Client: The target is a response regulator receiver protein from Dyadobacter.

Target sequence: MSILYVDHEINNLNSFKATFRRDAKIYLAKSTEEGLKILDEHKIDVIFADHQMPEMTGLEFLKHASNQYPSSMRVLLTGNAYTEEFRWAAGKGYFHSYVNKPWDEQQLRTLMVSRLY

Starting minibinder: MKLWELMNQLQFAAEAGDDEKMVQILKDLFKFVKKIGAIKVAKAVIEFLKILLKNHKLSEKIRKEIKKAIKKLKKELKKEKKKAKKQ

Predicted starting complex, target first:
Amino acid sequence: MSILYVDHEINNLNSFKATFRRDAKIYLAKSTEEGLKILDEHKIDVIFADHQMPEMTGLEFLKHASNQYPSSMRVLLTGNAYTEEFRWAAGKGYFHSYVNKPWDEQQLRTLMVSRLY
Amino acid sequence: MKLWELMNQLQFAAEAGDDEKMVQILKDLFKFVKKIGAIKVAKAVIEFLKILLKNHKLSEKIRKEIKKAIKKLKKELKKEKKKAKKQ
Repeated sequence: MSILYVDHEINNLNSFKATFRRDAKIYLAKSTEEGLKILDEHKIDVIFADHQMPEMTGLEFLKHASNQYPSSMRVLLTGNAYTEEFRWAAGKGYFHSYVNKPWDEQQLRTLMVSRLY
Repeated sequence: MKLWELMNQLQFAAEAGDDEKMVQILKDLFKFVKKIGAIKVAKAVIEFLKILLKNHKLSEKIRKEIKKAIKKLKKELKKEKKKAKKQ
């Protein structure tokens, strides 16, 4: 199983890899541009994208990924209150699940298992 | 329907406070776990329900329904573990 995690914060990237490196092959992207390059170069089973990024939101990134890489499971990570925009976007298939930050390790593991069934 | 779709539907119903929808999805989740018969699936659903209880403001009725579902799922997990030992 291969996982892409997109987040502008270096400490978040490092923490994610340290936590899940034994569960899957971990690809890290510090920008949405880098995330798209990884998706173009590697088959990714699950995408986790942080929503609050300065240039392009995680939602906008996952919308693009849904069009170009539809086979990947898409998970939005957000610290924001759940909005009607998120509900609408989920209904369009832009993302499959969302996670409130700070994320719980077991929650992310259950989402990884859910990709297989 | 896939596991992540059921889990996602339950999470959205919890955010909306839609108790009747939550009860129906809990029934569907249990049927799904029983149909698949995999230890990993039963464990994942139990952990998901525990997280749901911690992270959401739910009615006492729904909290009781989720705890009941966890209890049923733990029984199914024991059955699946016994099957795995025989194989």

Consultant: All the structures and binding effects discussed here come from prediction rather than measurement.

Client: What does L3Y+A44N do to the binder?

Consultant: Predicted affinity is about the same, so the starting sequence remains the working design. In helix 1, Y3 lies against the target's S114 and Y117, as leucine does. In helix 3, N44 keeps alanine's contacts with target T110 and V113 and adds a hydrogen bond to the T110 backbone, while binder K2 loses its contact with Y117. Together these changes bring no net gain.

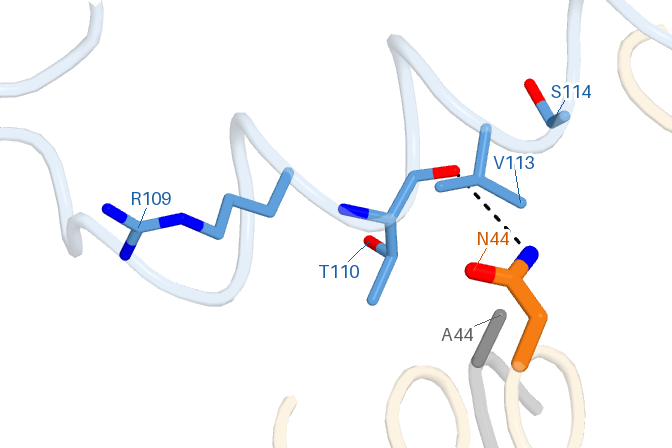
A44N beside target R109, T110, V113 and S114, with the old side chain gray, the new one orange and the target's residues blue. Only one of the repeated predictions is pictured each time, with dashes for its possible hydrogen bonds; a bond that most other predictions lack is treated as absent in the text.

Client: What about F48Y, in helix 3?

Consultant: The calculation has no preference, and the mutation is left out. Phenylalanine only grazes the target's T110, whereas tyrosine rests against it. A closer contact at this spot is evidently not enough to improve the design.

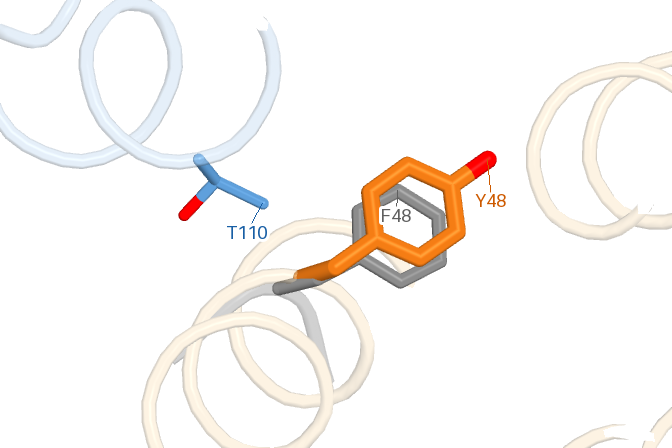
F48Y next to target T110.

Client: How does K2P+E80A fare?

Consultant: It comes out level with the working design, which stays as it is. In the binder's opening loop, proline gives up most of lysine's contact with target Y117. Position 80, in helix 4, makes no lasting contact with the target as either glutamate or alanine.

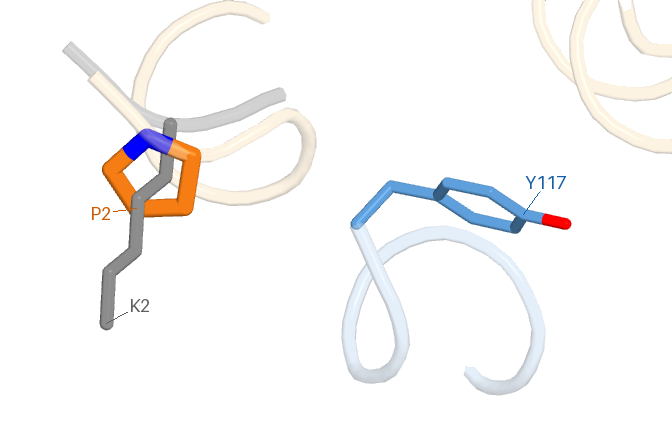
K2P near target Y117.

Client: And M7F, in helix 1?

Consultant: Predicted affinity is higher, and M7F enters the working design. Methionine lies against the target's T110 and S114. Phenylalanine sits mainly on S114, and the neighboring binder residue N8 gains packing against target H96. A rigid ring may fill this space better than a flexible chain and lose less freedom on binding, though that is an inference.

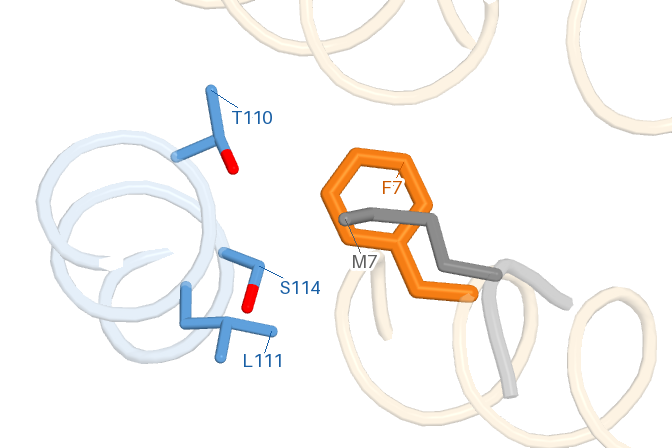
M7F with target T110, L111 and S114.

Client: What happens with A44L?

Consultant: This candidate comes out behind in the prediction, so alanine stays. Leucine keeps the contacts with target T110 and V113 and also reaches Y117, but binder I36 loses its hold on Y117 and binder N8 its packing on target H96. The branched side chain may shift the way the helices sit, disturbing established contacts in a way that the earlier asparagine largely avoids.

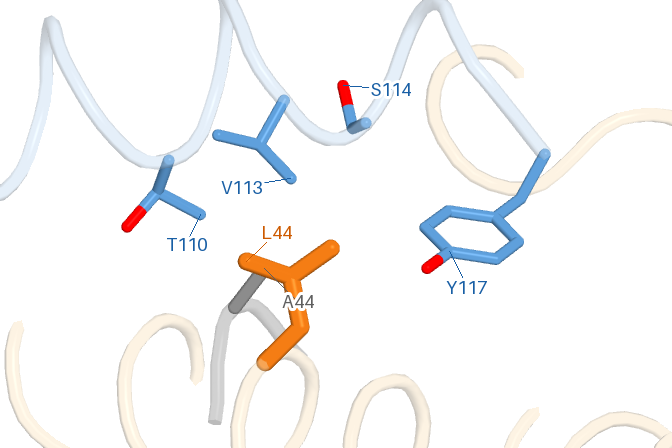
A44L among target T110, V113, S114 and Y117.

Client: What is the result for F12L+V41Y?

Consultant: The pair is strongly disfavored by the calculation and is dropped. In the working design, F12 in helix 1 meets the target's Y82, A90 and Y98, and V41 in helix 3 meets Y117. The mutant cannot be placed reliably on the target, so its contacts are unknown. Losing a ring from an aromatic patch could be responsible, as could crowding at Y117, and this candidate cannot separate the two.

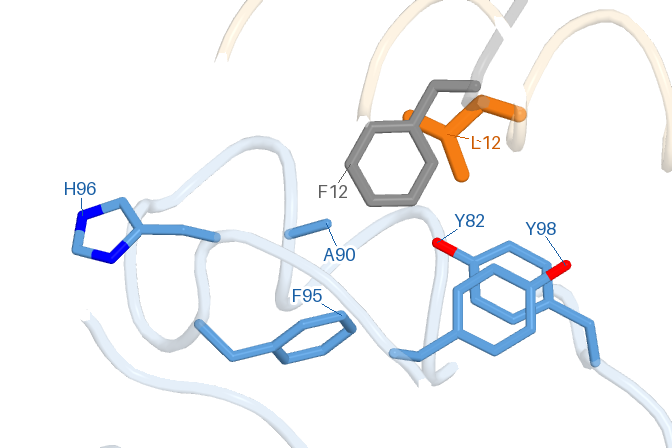
F12L with target Y82, A90, F95, H96 and Y98.

Client: Does I36V change anything?

Consultant: Predicted affinity hardly moves, and isoleucine is kept. Valine is one carbon smaller but still reaches the target's Y117 from helix 2, so the extra carbon seems to contribute little.

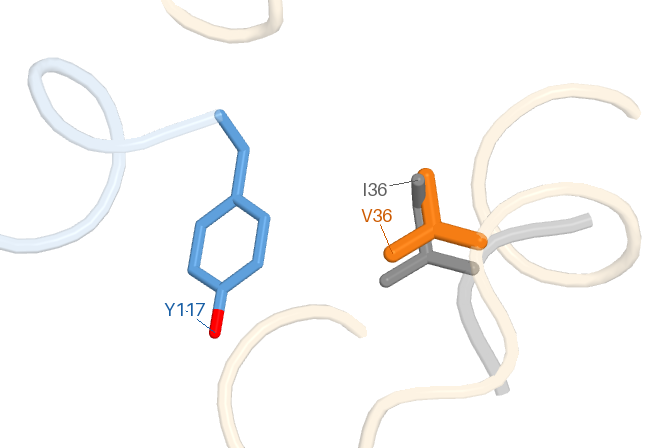
I36V beside target Y117.

Client: How about Q11D, in helix 1?

Consultant: It is computed to be roughly neutral and is not adopted. Glutamine hydrogen bonds to target S97 and the backbone of Y98, and also lies against Y98. The shorter aspartate only brushes target H96 and S97. Binder E15 also loses its contact with target Y82 and its hydrogen bond to Y98, while binder F12 gains a contact with target G91. The contacts don't explain why these losses cost so little.

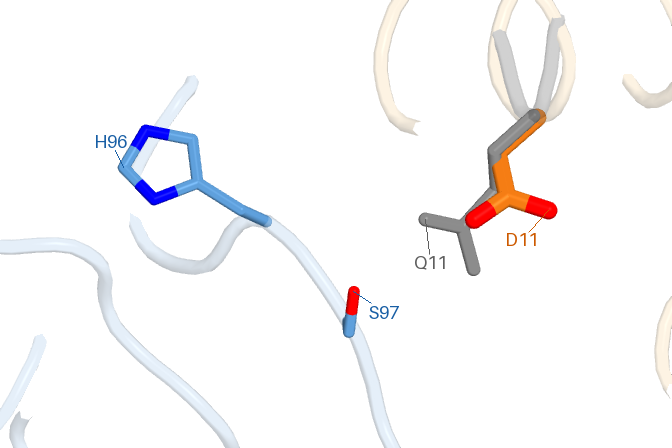
Q11D near target H96 and S97, with the old binder laid onto the new pose.

Client: What does N55H do?

Consultant: The prediction puts it even with the working design, so N55 remains. This helix 3 position is at the fringe of the interface, where asparagine skims the target's Q107 and histidine skims N100 instead.

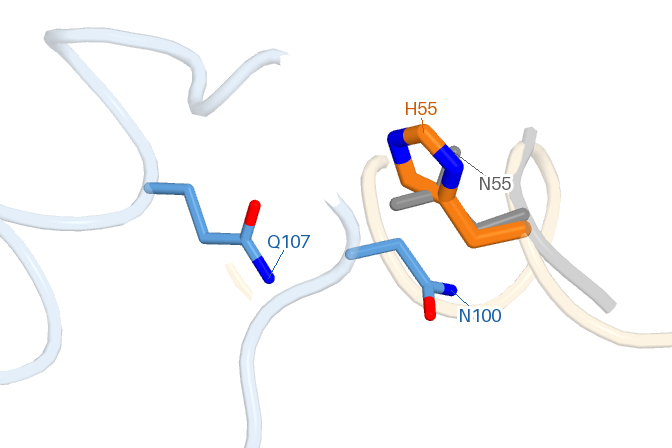
N55H with target N100 and Q107.

Client: And L3Q?

Consultant: Predicted affinity is far lower, and leucine stays. L3 lies against the target's S114 and Y117, whereas the glutamine variant yields no dependable model of the complex. Since tyrosine is tolerated here in the first candidate, the position probably needs a sizable nonpolar surface, aliphatic or aromatic, which a polar amide supplies poorly.

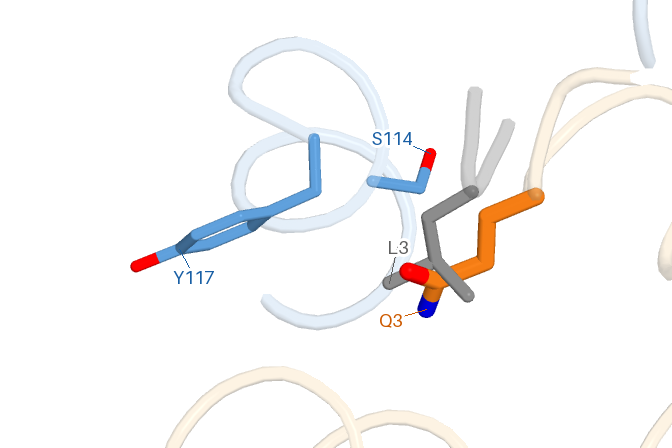
L3Q beside target S114 and Y117.

Client: Where does I36K land?

Consultant: The calculation finds little difference, and the working design is unchanged. Lysine keeps only a glancing contact with target Y117, where isoleucine packs against it. Taken with the valine result, this suggests that binder position 36 carries little of the interface.

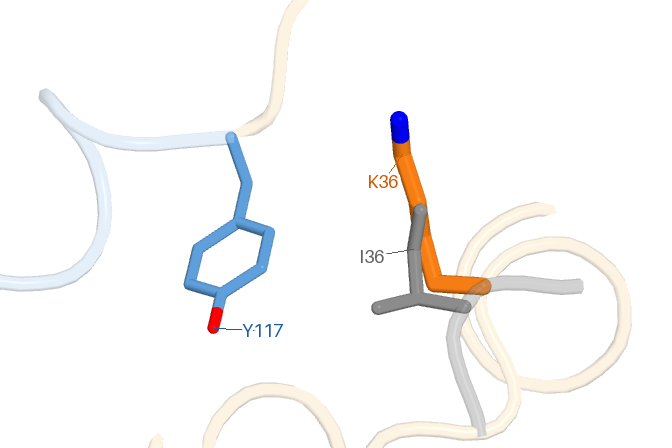
I36K near target Y117.

Client: What about L3N?

Consultant: It is computed to be very unfavorable and is discarded. As with glutamine, leucine's packing on target S114 and Y117 gives way to a complex with no trustworthy arrangement. Two amides of different lengths behave alike, which strengthens the inference that this position needs hydrophobic bulk.

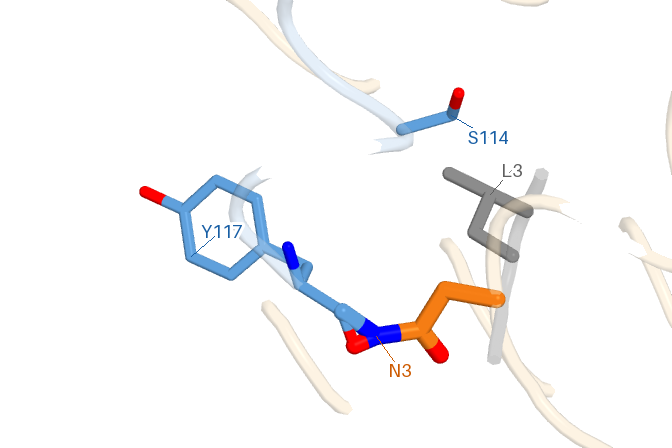
L3N with target S114 and Y117.

Client: How does K40F, in helix 3, compare?

Consultant: Its predicted affinity is lower, so it is not kept. Lysine lightly touches the target's V113 and Y117, while phenylalanine just brushes V113. The ring may be left exposed, giving up a well-solvated charge without finding any packing in return, but such faint contacts leave the cause uncertain.

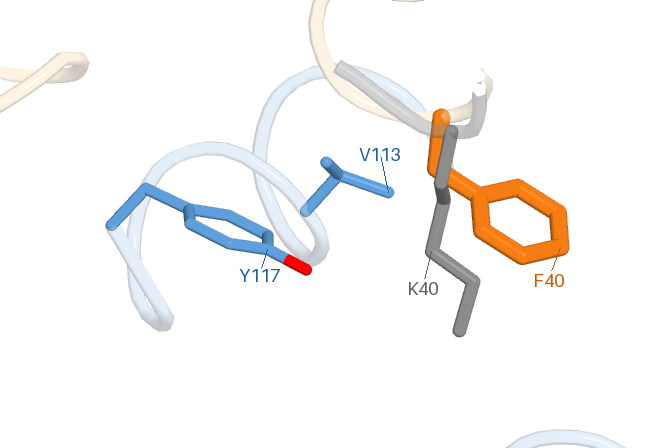
K40F near target V113 and Y117.

Client: What comes of V41W?

Consultant: It falls far behind in the prediction, and valine is retained. V41 sits against target Y117, and with tryptophan the binder has no reliable placement. A large ring probably does not fit there. That makes V41Y a plausible culprit in the earlier pair, although it does not clear F12L.

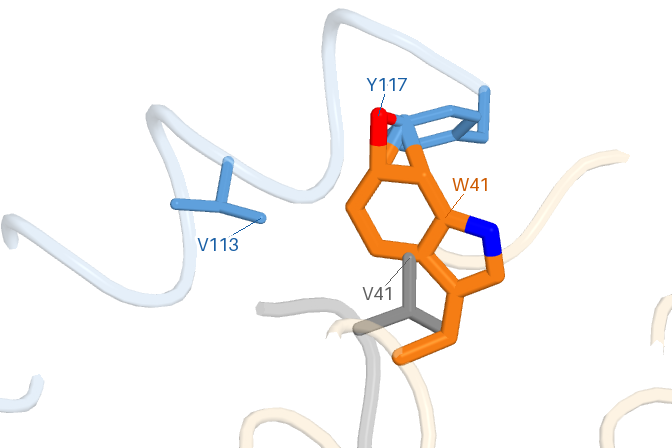
V41W with target V113 and Y117.

Client: What does A16D+K40E give?

Consultant: The pair is favored by the calculation, and both mutations join M7F in the working design. In helix 1, A16 has no stable target contact, but aspartate forms a salt bridge with the target's R87. Where K40 only grazes the target, E40 lies against Y117 and hydrogen bonds to it, and binder A38 also gains contact with Y117. Carboxylates suit both a positive arginine and a hydrogen-bond donor such as tyrosine, so neither mutation can take the credit alone.

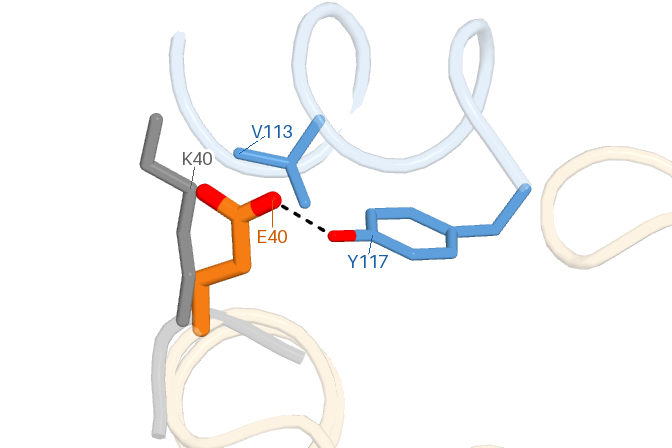
K40E beside target V113 and Y117.

Client: And W4T+F12Y, both in helix 1?

Consultant: Predicted affinity is essentially unchanged, and neither is carried forward. W4 covers target M73, H96 and S114. Threonine keeps M73 and hydrogen bonds to the side chain and backbone of S114. Y12 retains phenylalanine's contacts with target Y82 and A90 but loses F95 and Y98.

Other contacts rearrange too. Binder M1 meets target R115, binder K2 trades packing on Y117 for a backbone hydrogen bond, and binder A38 leaves Y117. The hydrogen bond to target S97 passes from binder Q11 to N8. Gains and losses may simply cancel.

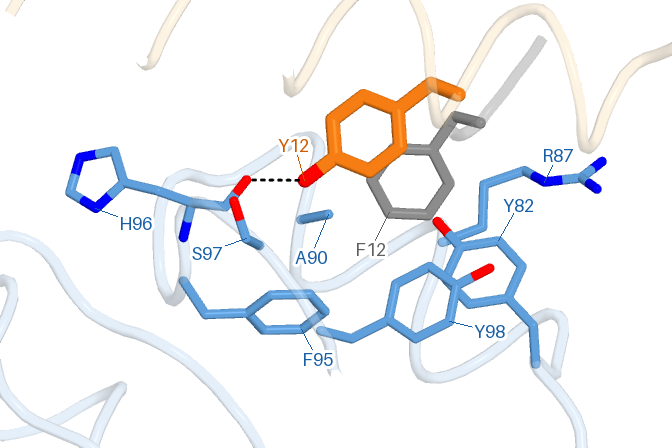
F12Y among target Y82, R87, A90, F95, H96, S97 and Y98.

Client: What is the effect of N8G, in helix 1?

Consultant: Predicted affinity is much higher, and N8G becomes part of the working design. Asparagine lies against target H96 and hydrogen bonds to its backbone, while glycine scarcely touches it. However, binder W4 now reaches target R115 and binder F12 reaches H96, although binder A38 loses Y117. Positions 4, 8 and 12 share a helix face, so removing the middle side chain may let the flanking rings settle closer. That could outweigh both the lost hydrogen bond and glycine's usual cost to helix stability.

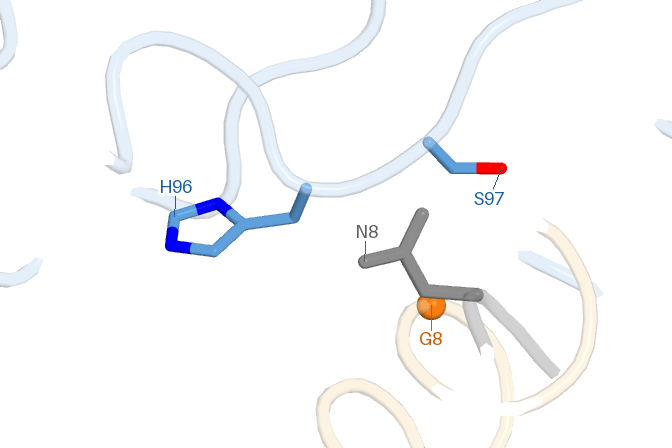
N8G next to target H96 and S97.

Client: How does E15I turn out?

Consultant: It is neither favored nor disfavored by the calculation, so glutamate stays. From helix 1, E15 contacts target Y82 and Y98 and hydrogen bonds to Y98. Isoleucine keeps only Y82, and binder Q11 loses its hydrogen bond to target S97. These bonds may be worth little overall, perhaps because water can replace them.

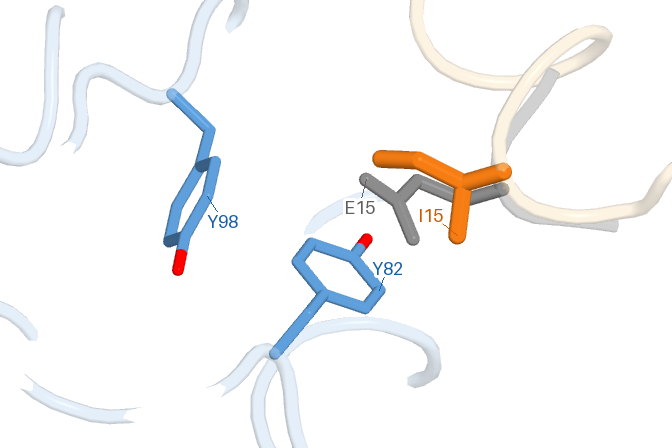
E15I with target Y82 and Y98.

Client: And Q11N?

Consultant: This candidate comes out far behind in the prediction, and glutamine is kept. Asparagine, one methylene shorter, loses the hydrogen bonds to target S97 and the Y98 backbone and hardly reaches Y98. Shorter reach cannot be the whole reason, because the equally short aspartate is neutral in an earlier working design. Charge or the intervening mutations might matter, but the contacts do not settle it.

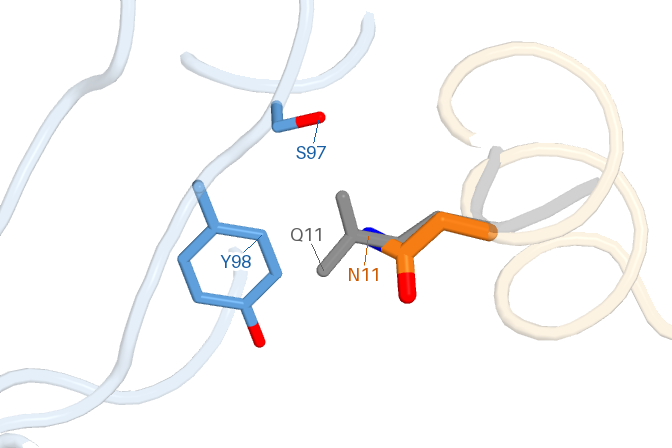
Q11N beside target S97 and Y98.

Client: Which design is best overall?

Consultant: It is the one carrying M7F+N8G+A16D+K40E. Its predicted affinity is far higher than that of the starting design, and its interface is modelled with confidence.

Final sequence: MKLWELFGQLQFAAEDGDDEKMVQILKDLFKFVKKIGAIEVAKAVIEFLKILLKNHKLSEKIRKEIKKAIKKLKKELKKEKKKAKKQ

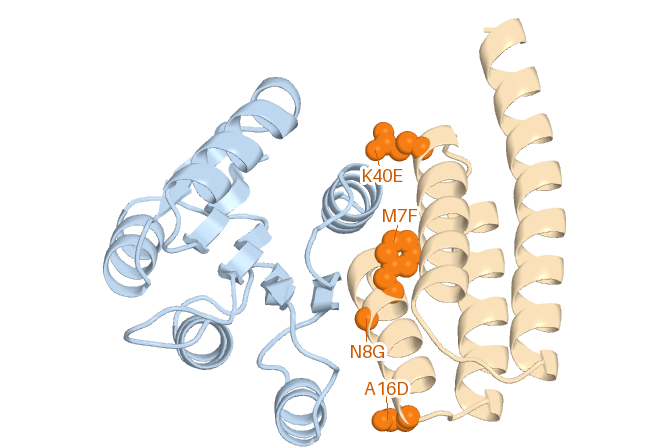
The whole final complex, with the target pale blue, the binder pale orange and the side chains that differ from the start as orange spheres.

Client: What does this target want from a binder?

Consultant: The predictions favor a largely hydrophobic, aromatic face on helix 1. Binder L3 lies on target S114 and Y117, W4 on M73, H96, S114 and R115, F7 on T110 and S114, and F12 on A90, F95, H96 and Y98. Amid these rings, glycine is strongly preferred to asparagine at position 8. Glutamine is the safest choice at binder position 11, where it hydrogen bonds to target S97 and the Y98 backbone.

Around the target's V113 and Y117, the predictions favor compact binder side chains, valine at 41 and alanine at 44. They also favor acidic residues at 16 and 40 as a pair. E40 keeps its hydrogen bond to Y117 in the final model, whereas the D16 salt bridge is not among that model's steady contacts. Binder positions 15, 36, 48 and 55 tolerate the mutations tried without gaining from them.

The changes to avoid, by these calculations, are polar amides at 3, asparagine at 11, phenylalanine at 40, a large ring at 41 and leucine at 44. An added contact does not by itself raise predicted affinity, and the fit of the whole binding face appears to matter more.